A binder for this site on an alphaproteobacterial arsenate reductase has to cover greasy side chains that lie among acids, bases and exposed backbone. Burying the greasy parts pays only if the polar groups nearby keep their water or find suitable partners.

The target sequence is: MEYSLIYYPKCSTCVKGLALLHEHGMKPQLINYMTEGLSETQIAQIGRMIGSVRAIIREKTAIEKGVELDQSDDALIAAIVSDLSLLQRPILIKVDEAIVGRPIEAMLALK

The starting antibody Fv is: VH: EVQLVQSGAEVKKPGESLKISCKGSGYDFTSYLIGWVRQMPGKGLEWMGIINPGFSSTRYSPSFQGQVTISADKSISTAYLQWSSLKASDTAMYYCARTDFYYLAMDFWGQGTLVTVSS VL: DIQMTQSPSSLSASVGDRVTITCRASQSIRSDLNWYQQKPGKAPKLLIYAASNLESGVPSRFSGSGSGTDFTLTISSLQPEDFATYYCQQYYSEPLTFGQGTKVEVK

Modelled complex:
């Protein structure tokens, strides 16, 4: 599988994003991260591939849950591992590259 | 302490399938990429493709797209290279190599798996 | 695809010689180049990454230089264990590509 998609089926952006990818001939392996989980190593890799751990946090959710966004990358990664609802989605992965699908069209850059 | 140990040499006939393995140890297997490199007898190195074992995301050289399948099982720290139907021209040494994210540098290599395909 | 052309294809040298191997890319690859050494019957070994950075455990007689399209691997004083084939490899774009190799042989 050339692509993997960090995906949550109850997230409308994820559903629309997947439809857009299929429309462009991209067929990612789906990772339903809320049920399958993600390791600290996996989350760190996503942060590294995107170039920002802050960019993979759902900022509104973090604020609602009292997670400080000014923490170190290691602390933010640990917070996401402890509560995967903090992870932004969808995220498209192509080996050593990743992109947050917000807007969903951004993911087409990895075609 | 970092090691990549590949499965043993194979002697096959054209049309047979084959799956060879590369087991990593001494590091966090999902923290690196795994590349596959072919070396035909007396020839240079050819990049075949690469996998991110953490996400099972793969990329192939155009020369090998559709010719092989690269996969990984992170639960046993193992990457695989697979043919559905071998050709005599697949006779070569096959290396796996640990590959970093920043320089795509292959810093640790397996010992190689010699695949011989002849009738 | 980016073609990598090494020069020379082979050379003969004596212990103590300064050896220079060049690698030319078919287009600019900035400094996105790695060098490997391979001895007969052995897996390749990483020597240099990102054109000029010496890999840990590699002797300081090895050095790399260059950017853009023209790159050089230098062995300042050839040792008996340095007789091998050397490969450059670009990572500027996929597919990753190797040079055809330079065989360094005993004179």
């Amino acid at each position: 599988m050339e692509y993997s998609l960090i995906y949550y089926p109850k997230c409308s952006t994820c559903v629309k994003g997947l439809a857009l990818l299929h429309e462009h001939g991209m067929k990612p392996q789906l990772i339903n991260y809320m049920t399958e989980g993600l390791s600290e190593t996996q989350i760190a890799q996503i942060g590294r591939m995107i170039g920002s751990v802050r960019a993979i946090i759902r900022e509104k959710t973090a604020i609602e849950k009292g997670v400080e966004l000014d923490q170190s990358d290691d602390a933010l990664i640990a917070a996401i591992v402890s509560d995967l609802s903090l992870l932004q989605r969808p995220i498209l992965i192509k080996v050593d590259e990743a992109i947050v699908g917000r807007p969903i069209e951004a993911m087409l850059a990895l075609k | 302490e970092v090691q990549l140990v590949q499965s043993g040499a194979e002697v096959k006939k054209p049309g047979e399938s084959l799956k060879i393995s590369c087991k990593g140890s001494g590091y966090d297997f999902t923290s690196y990429l795994i590349g596959w490199v072919r070396q035909m007898p007396g020839k240079g190195l050819e990049w075949m493709g690469i996998i991110n074992p953490g996400f099972s995301s793969t990329r192939y050289s155009p020369s090998f797209q559709g010719q092989v399948t690269i996969s990984a099982d992170k639960s046993i720290s193992t990457a695989y290279l697979q043919w559905s139907s071998l050709k005599a021209s697949d006779t070569a040494m096959y290396y796996c190599a640990r590959t970093d994210f920043y320089y795509l540098a292959m810093d640790f290599w397996g010992q190689g798996t010699l695949v011989t395909v002849s009738s | 695809d980016i073609q990598m052309t090494q020069s020379p294809s082979s050379l003969s040298a004596s212990v103590g010689d300064r050896v220079t191997i060049t690698c030319r890319a078919s287009q600019s690859i900035r400094s996105d180049l790695n060098w490997y050494q391979q001895k007969p019957g052995k897996a390749p070994k990483l020597l240099i990454y990102a054109a000029s950075n010496l890999e840990s455990g590699v002797p300081s007689r090895f050095s790399g230089s260059g950017s853009g399209t023209d790159f050089t691997l230098t062995i300042s004083s050839l040792q008996p264990e340095d007789f091998a084939t050397y490969y450059c490899q670009q990572y500027y774009s996929e597919p990753l590509t190797f040079g055809q190799g330079t065989k360094v042989e005993v004179k």

Numbering runs sequentially along each chain. Binder residues are marked heavy or light, and all others belong to the target. Every structure and binding outcome here is computed rather than measured. Each trial is compared with the working design, the best so far, which changes only when a variant improves on it.

The first trial changes S to F at heavy position 57, in CDR-H2. The serine hydrogen-bonds to the backbones of E2 and V95 and rests against V95. The variant is likely a far looser binder. No reliable pose emerges, but a plausible reading is that the ring is too bulky here and cannot replace the hydroxyl's bonds.

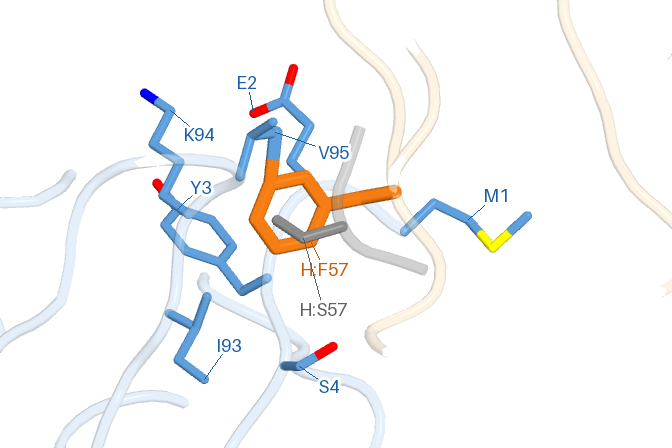
S to F at heavy position 57 near E2 and V95, with the old side chain gray, the new one orange and target residues blue. Here and below, any dashes link polar atoms that lie close in one sampled model; the text follows the consensus of the predictions, so the two can differ.

Next comes S to D at heavy position 56, which only grazes M1, S4 and Q29. Predicted binding is essentially unaffected. The aspartate is just as peripheral, so its charge probably stays in water.

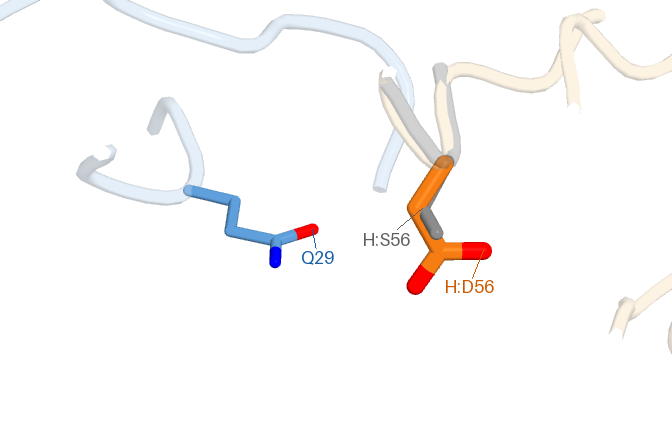
S to D at heavy position 56, with Q29.

In CDR-H1, D to L at heavy position 28 replaces a side chain that hydrogen-bonds to T41. The binder is expected to grip about as tightly as before. Leucine leans on T41 instead, apparently an even trade of a polar contact for a nonpolar one.

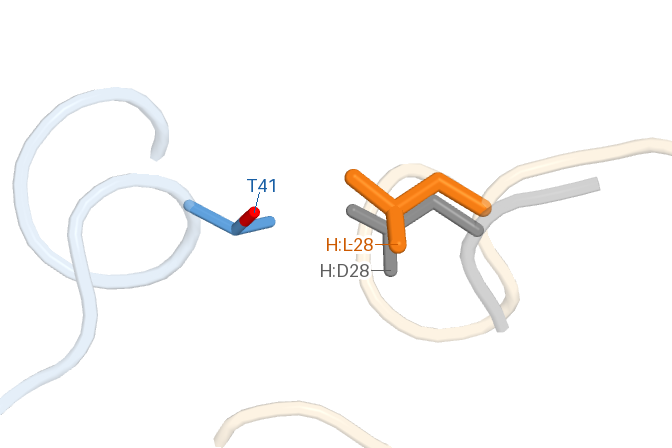
D to L at heavy position 28, with T41.

F to Y at heavy position 55 alters a ring nestled among I6, I31, Q42, Q45, I46 and I93, at a residue whose backbone bonds to S4. The predicted result is a far looser binder, with no trustworthy pose. Tyrosine adds only a hydroxyl, which suggests that this isoleucine-lined pocket lacks either room or a partner for it.

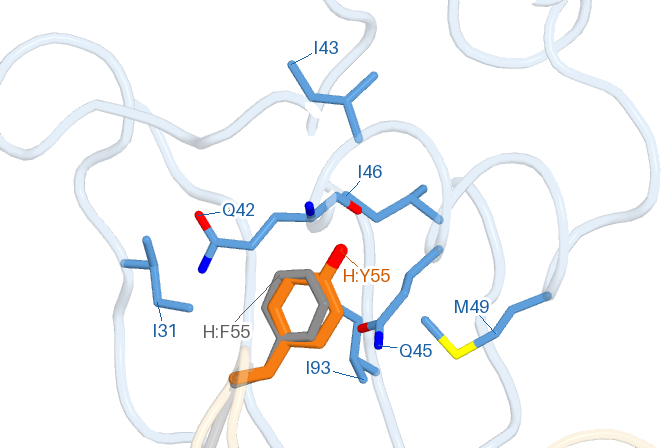
F to Y at heavy position 55, laid onto the earlier design's pose, with I31, I46 and I93.

The following trial combines F to M at heavy position 55, R to K at heavy position 59 and F to Y at heavy position 101. Heavy F55 fills the pocket, heavy R59 forms a salt bridge with E2 and lies against K94, and heavy F101 contacts Q45, M49 and D96. Modelled binding is much worse. The pose is too uncertain to interpret, and no single substitution can be blamed.

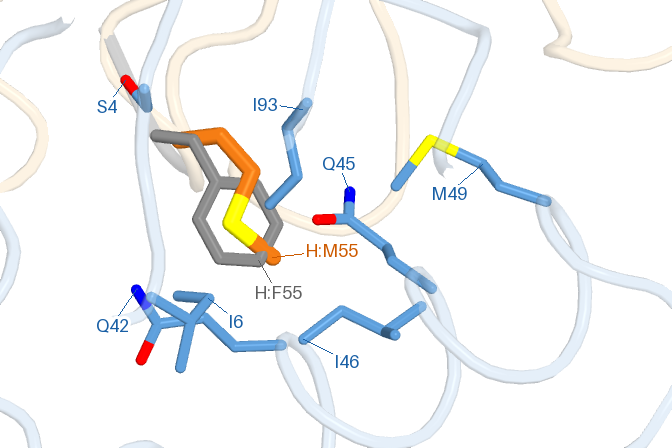
F to M at heavy position 55, with I6, I46 and I93.

In CDR-L3, E to R at light position 94 replaces a carboxylate that sits close to another, that of D96. The binder is predicted to hold the target far more tightly. The arginine forms a salt bridge with D96, so the gain probably comes from turning repulsion into attraction. This variant becomes the working design.

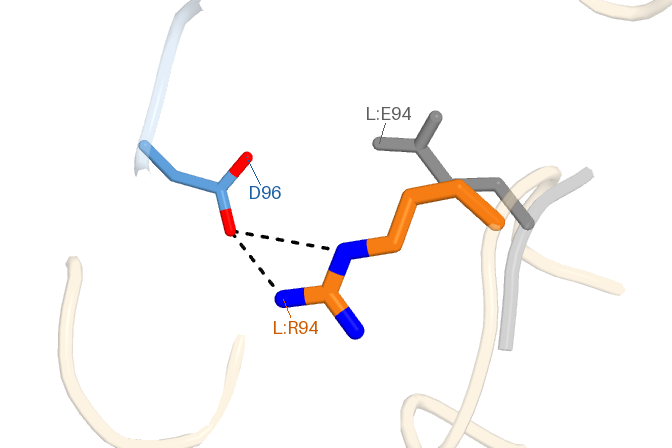
E to R at light position 94, with D96.

N to D at heavy position 52 changes an amide that now hydrogen-bonds to Q45 and the V95 backbone while lying against V95. This binder is likely much looser. Aspartate hardly reaches either residue, and heavy F55 and heavy S57 lose their hydrogen bonds too. Asparagine can donate hydrogen bonds whereas a carboxylate only accepts them, which may explain the loss.

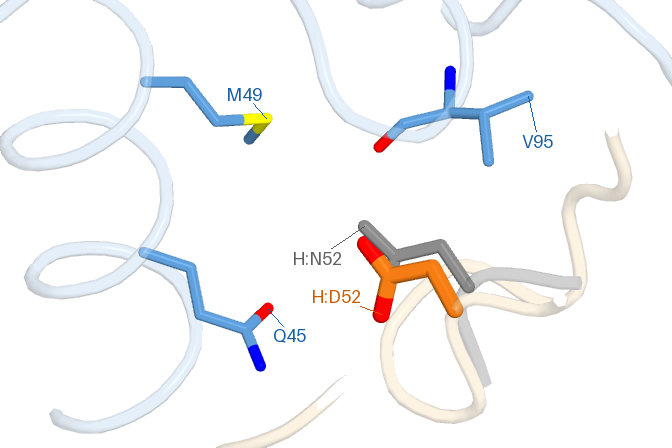
N to D at heavy position 52, with Q45 and V95.

S to Y at heavy position 57 returns to the serine that bonds to the E2 and V95 backbones. Computed binding is far worse. Tyrosine hydrogen-bonds to S4 and Q29 and contacts V95, but the backbone bonds from heavy F55 to S4 and heavy T58 to M1 disappear. As with phenylalanine, a large ring seems to disturb how the loop sits.

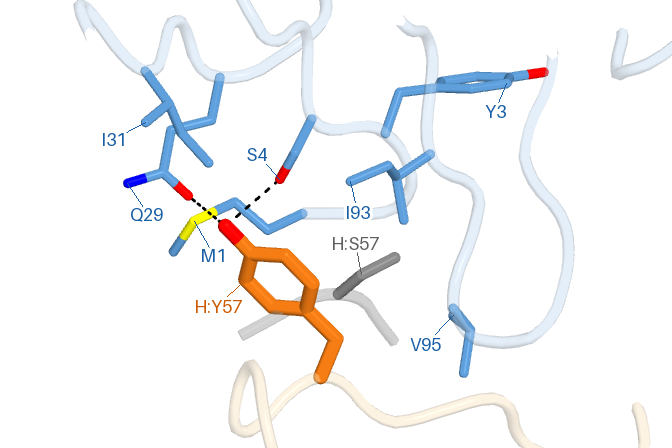
S to Y at heavy position 57, with S4, Q29 and V95.

With S to T at heavy position 56, where the serine brushes M1 and Q29, the expected grip is about the same. Threonine also makes little contact, consistent with a tolerant position at the rim.

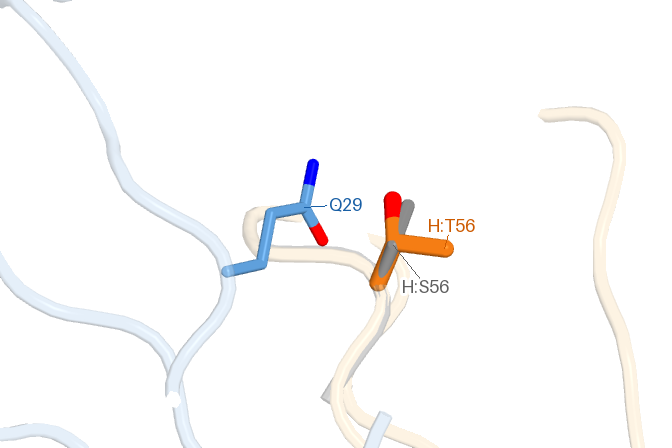
S to T at heavy position 56, with Q29.

In CDR-H3, Y to F at heavy position 102 strips the hydroxyl from a ring lying against R48. The variant is likely on par with the working design. Phenylalanine keeps that contact, so the hydroxyl appears to contribute little.

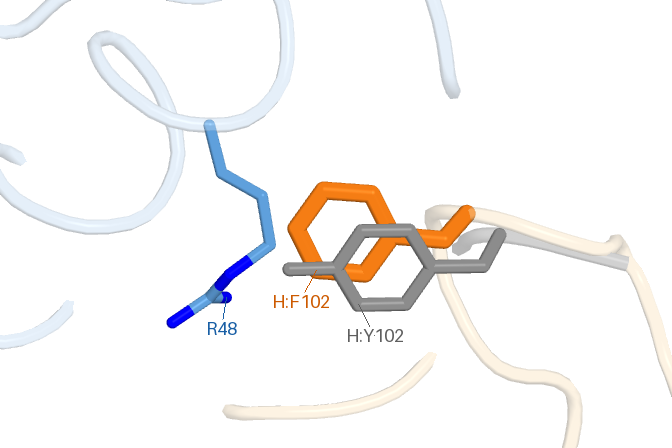
Y to F at heavy position 102, with R48.

F to L at heavy position 55 replaces the ring held among I6, I31, Q42, I46 and I93. Binding is predicted to be worse. Leucine retains only I93, and neighbouring heavy G54 and heavy S57 lose hydrogen bonds. Being nonpolar seems insufficient: the pocket apparently needs phenylalanine's size and shape.

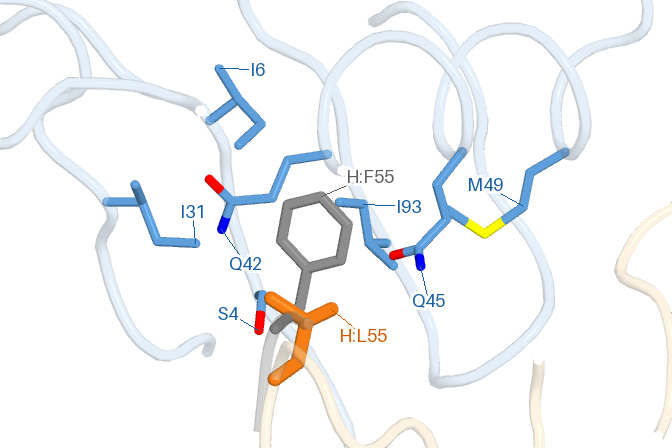
F to L at heavy position 55, with I6, I31 and I93.

Y to K at heavy position 102 again changes the residue resting on R48. The binder is expected to grip more tightly, and it becomes the working design. The lysine makes no lasting target contact. Elsewhere, the heavy S31 backbone bonds to R48, heavy L33 meets D96 and heavy I50 meets V95, while heavy F55 and heavy S57 lose hydrogen bonds. Removing the ring may let the loops resettle, but the contacts do not clearly explain the gain.

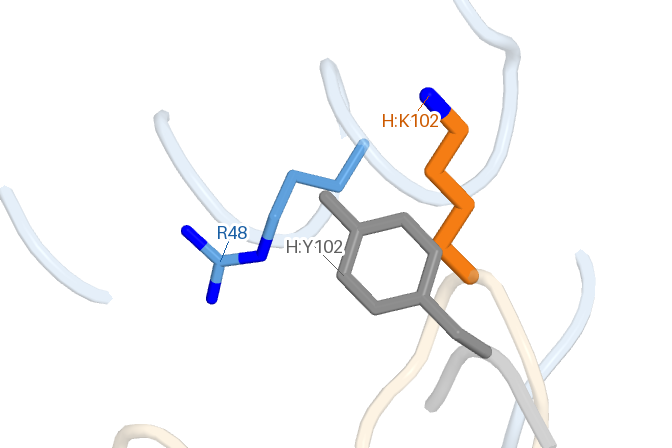
Y to K at heavy position 102, with R48.

Another trial joins S to T at heavy position 56, S to N at heavy position 57 and R to S at heavy position 59. Heavy S56 skims M1 and heavy S57 now only rests on V95. Heavy R59 contacts K94 and V95, bonds to the K94 backbone and forms salt bridges with D96 and E97. The binder is likely about as tight as before. Threonine stays peripheral and the new serine makes little contact, but asparagine bonds to S4 and the M1 backbone and touches E2, Y3 and V95. Gains and losses may cancel.

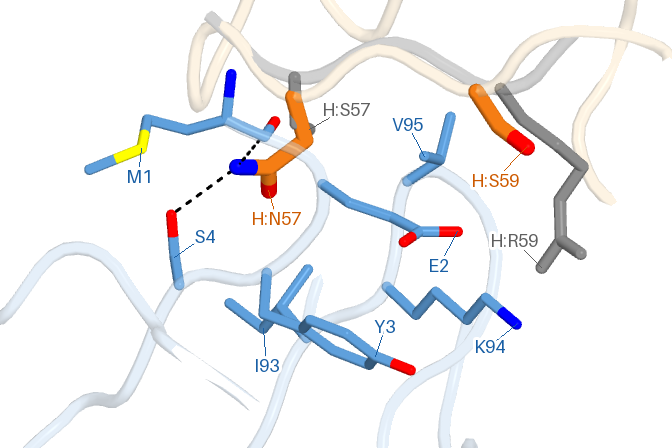
S to N at heavy position 57 and R to S at heavy position 59, with M1, S4, K94 and V95.

S to L at heavy position 31 alters a residue that bonds to R48 through its backbone. Predicted binding hardly changes. Leucine keeps that bond and adds contact with T41 and R48, perhaps too exposed to be worth much.

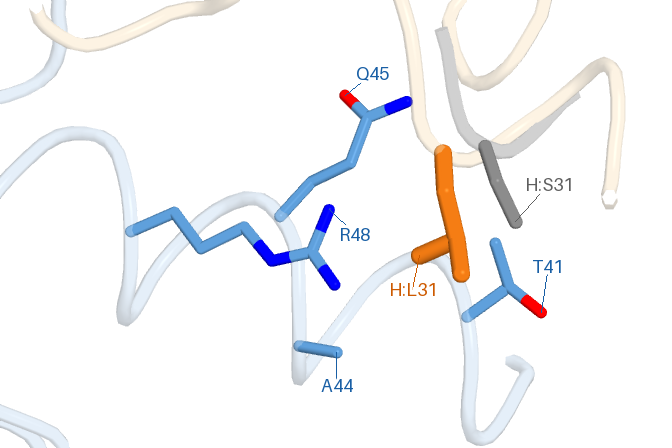
S to L at heavy position 31, with T41 and R48.

Then come S to G at heavy position 31, L to V at heavy position 33 and R to D at light position 94. The serine's backbone bonds to R48, the leucine rests on D96, and the arginine pairs with D96. The modelled grip is far looser. All three contacts vanish, and heavy R59 leaves K94. Restoring an acid at light position 94 is a reasonable suspect given the earlier charge reversal, though this trial cannot isolate it.

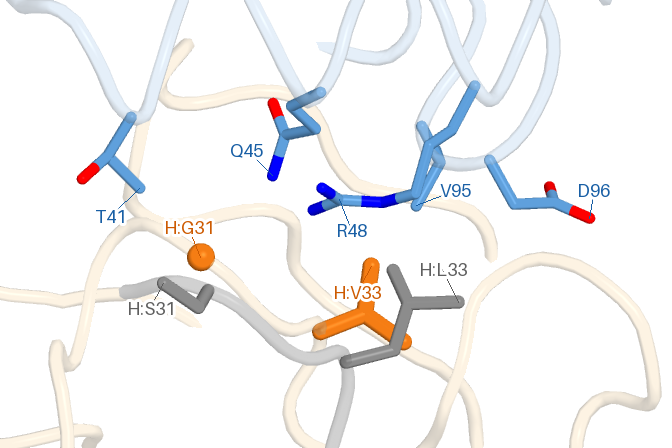
S to G at heavy position 31 and L to V at heavy position 33, with R48, V95 and D96.

The next trial combines S to A at heavy position 31, G to A at heavy position 54 and S to L at heavy position 57. The first two residues make backbone bonds to R48 and Q42 respectively, and the third touches V95. The binder is likely tighter, and it becomes the working design. Both alanines keep those bonds, while leucine spreads across M1, E2, Y3, S4, I93 and V95. It may fit where aromatic rings do not, although the gain belongs to the three substitutions together.

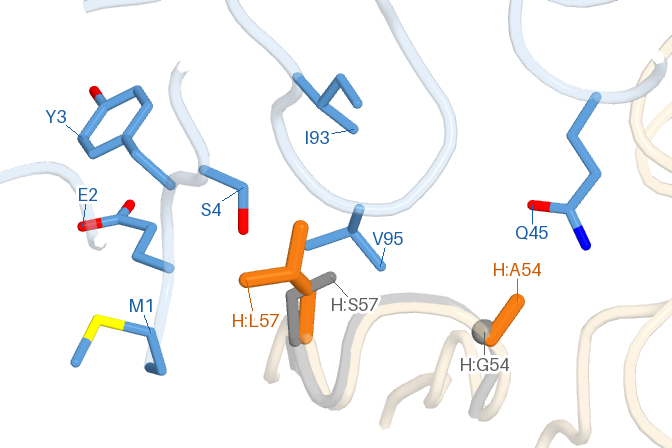
S to L at heavy position 57 and G to A at heavy position 54, with Y3, Q45, I93 and V95.

That design is the best overall, with a confidently modelled interface and far better predicted binding than the start. It carries heavy A31, A54, L57 and K102, along with light R94.

Its sequence is: VH: EVQLVQSGAEVKKPGESLKISCKGSGYDFTAYLIGWVRQMPGKGLEWMGIINPAFSLTRYSPSFQGQVTISADKSISTAYLQWSSLKASDTAMYYCARTDFKYLAMDFWGQGTLVTVSS VL: DIQMTQSPSSLSASVGDRVTITCRASQSIRSDLNWYQQKPGKAPKLLIYAASNLESGVPSRFSGSGSGTDFTLTISSLQPEDFATYYCQQYYSRPLTFGQGTKVEVK

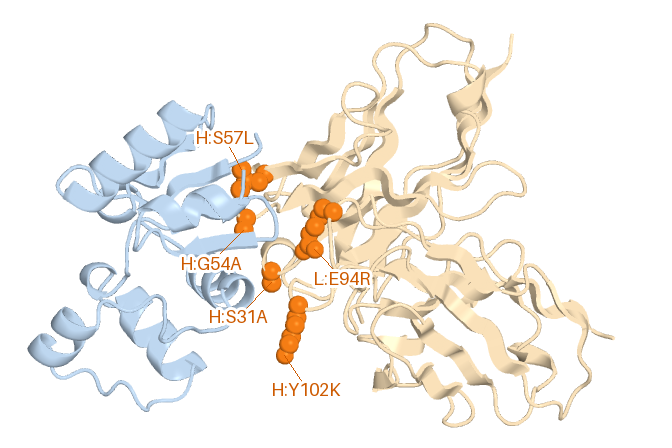
The whole final complex, target pale blue and binder pale orange, with side chains that differ from the start as orange spheres.

For this target, the predictions favor phenylalanine at heavy position 55 in the isoleucine pocket, a neutral amide at heavy position 52 for Q45 and the V95 backbone, and a positive charge at light position 94 facing D96. Heavy position 57 accommodates a small or medium side chain, with leucine in the best combination, and lysine is preferred to a ring at heavy position 102. Heavy positions 28, 31 and 56 tolerate some variety, and heavy R59 can be given up alongside other changes. The predictions argue against acids at heavy position 52 or light position 94, aromatic rings at heavy position 57, and even conservative replacements of heavy F55.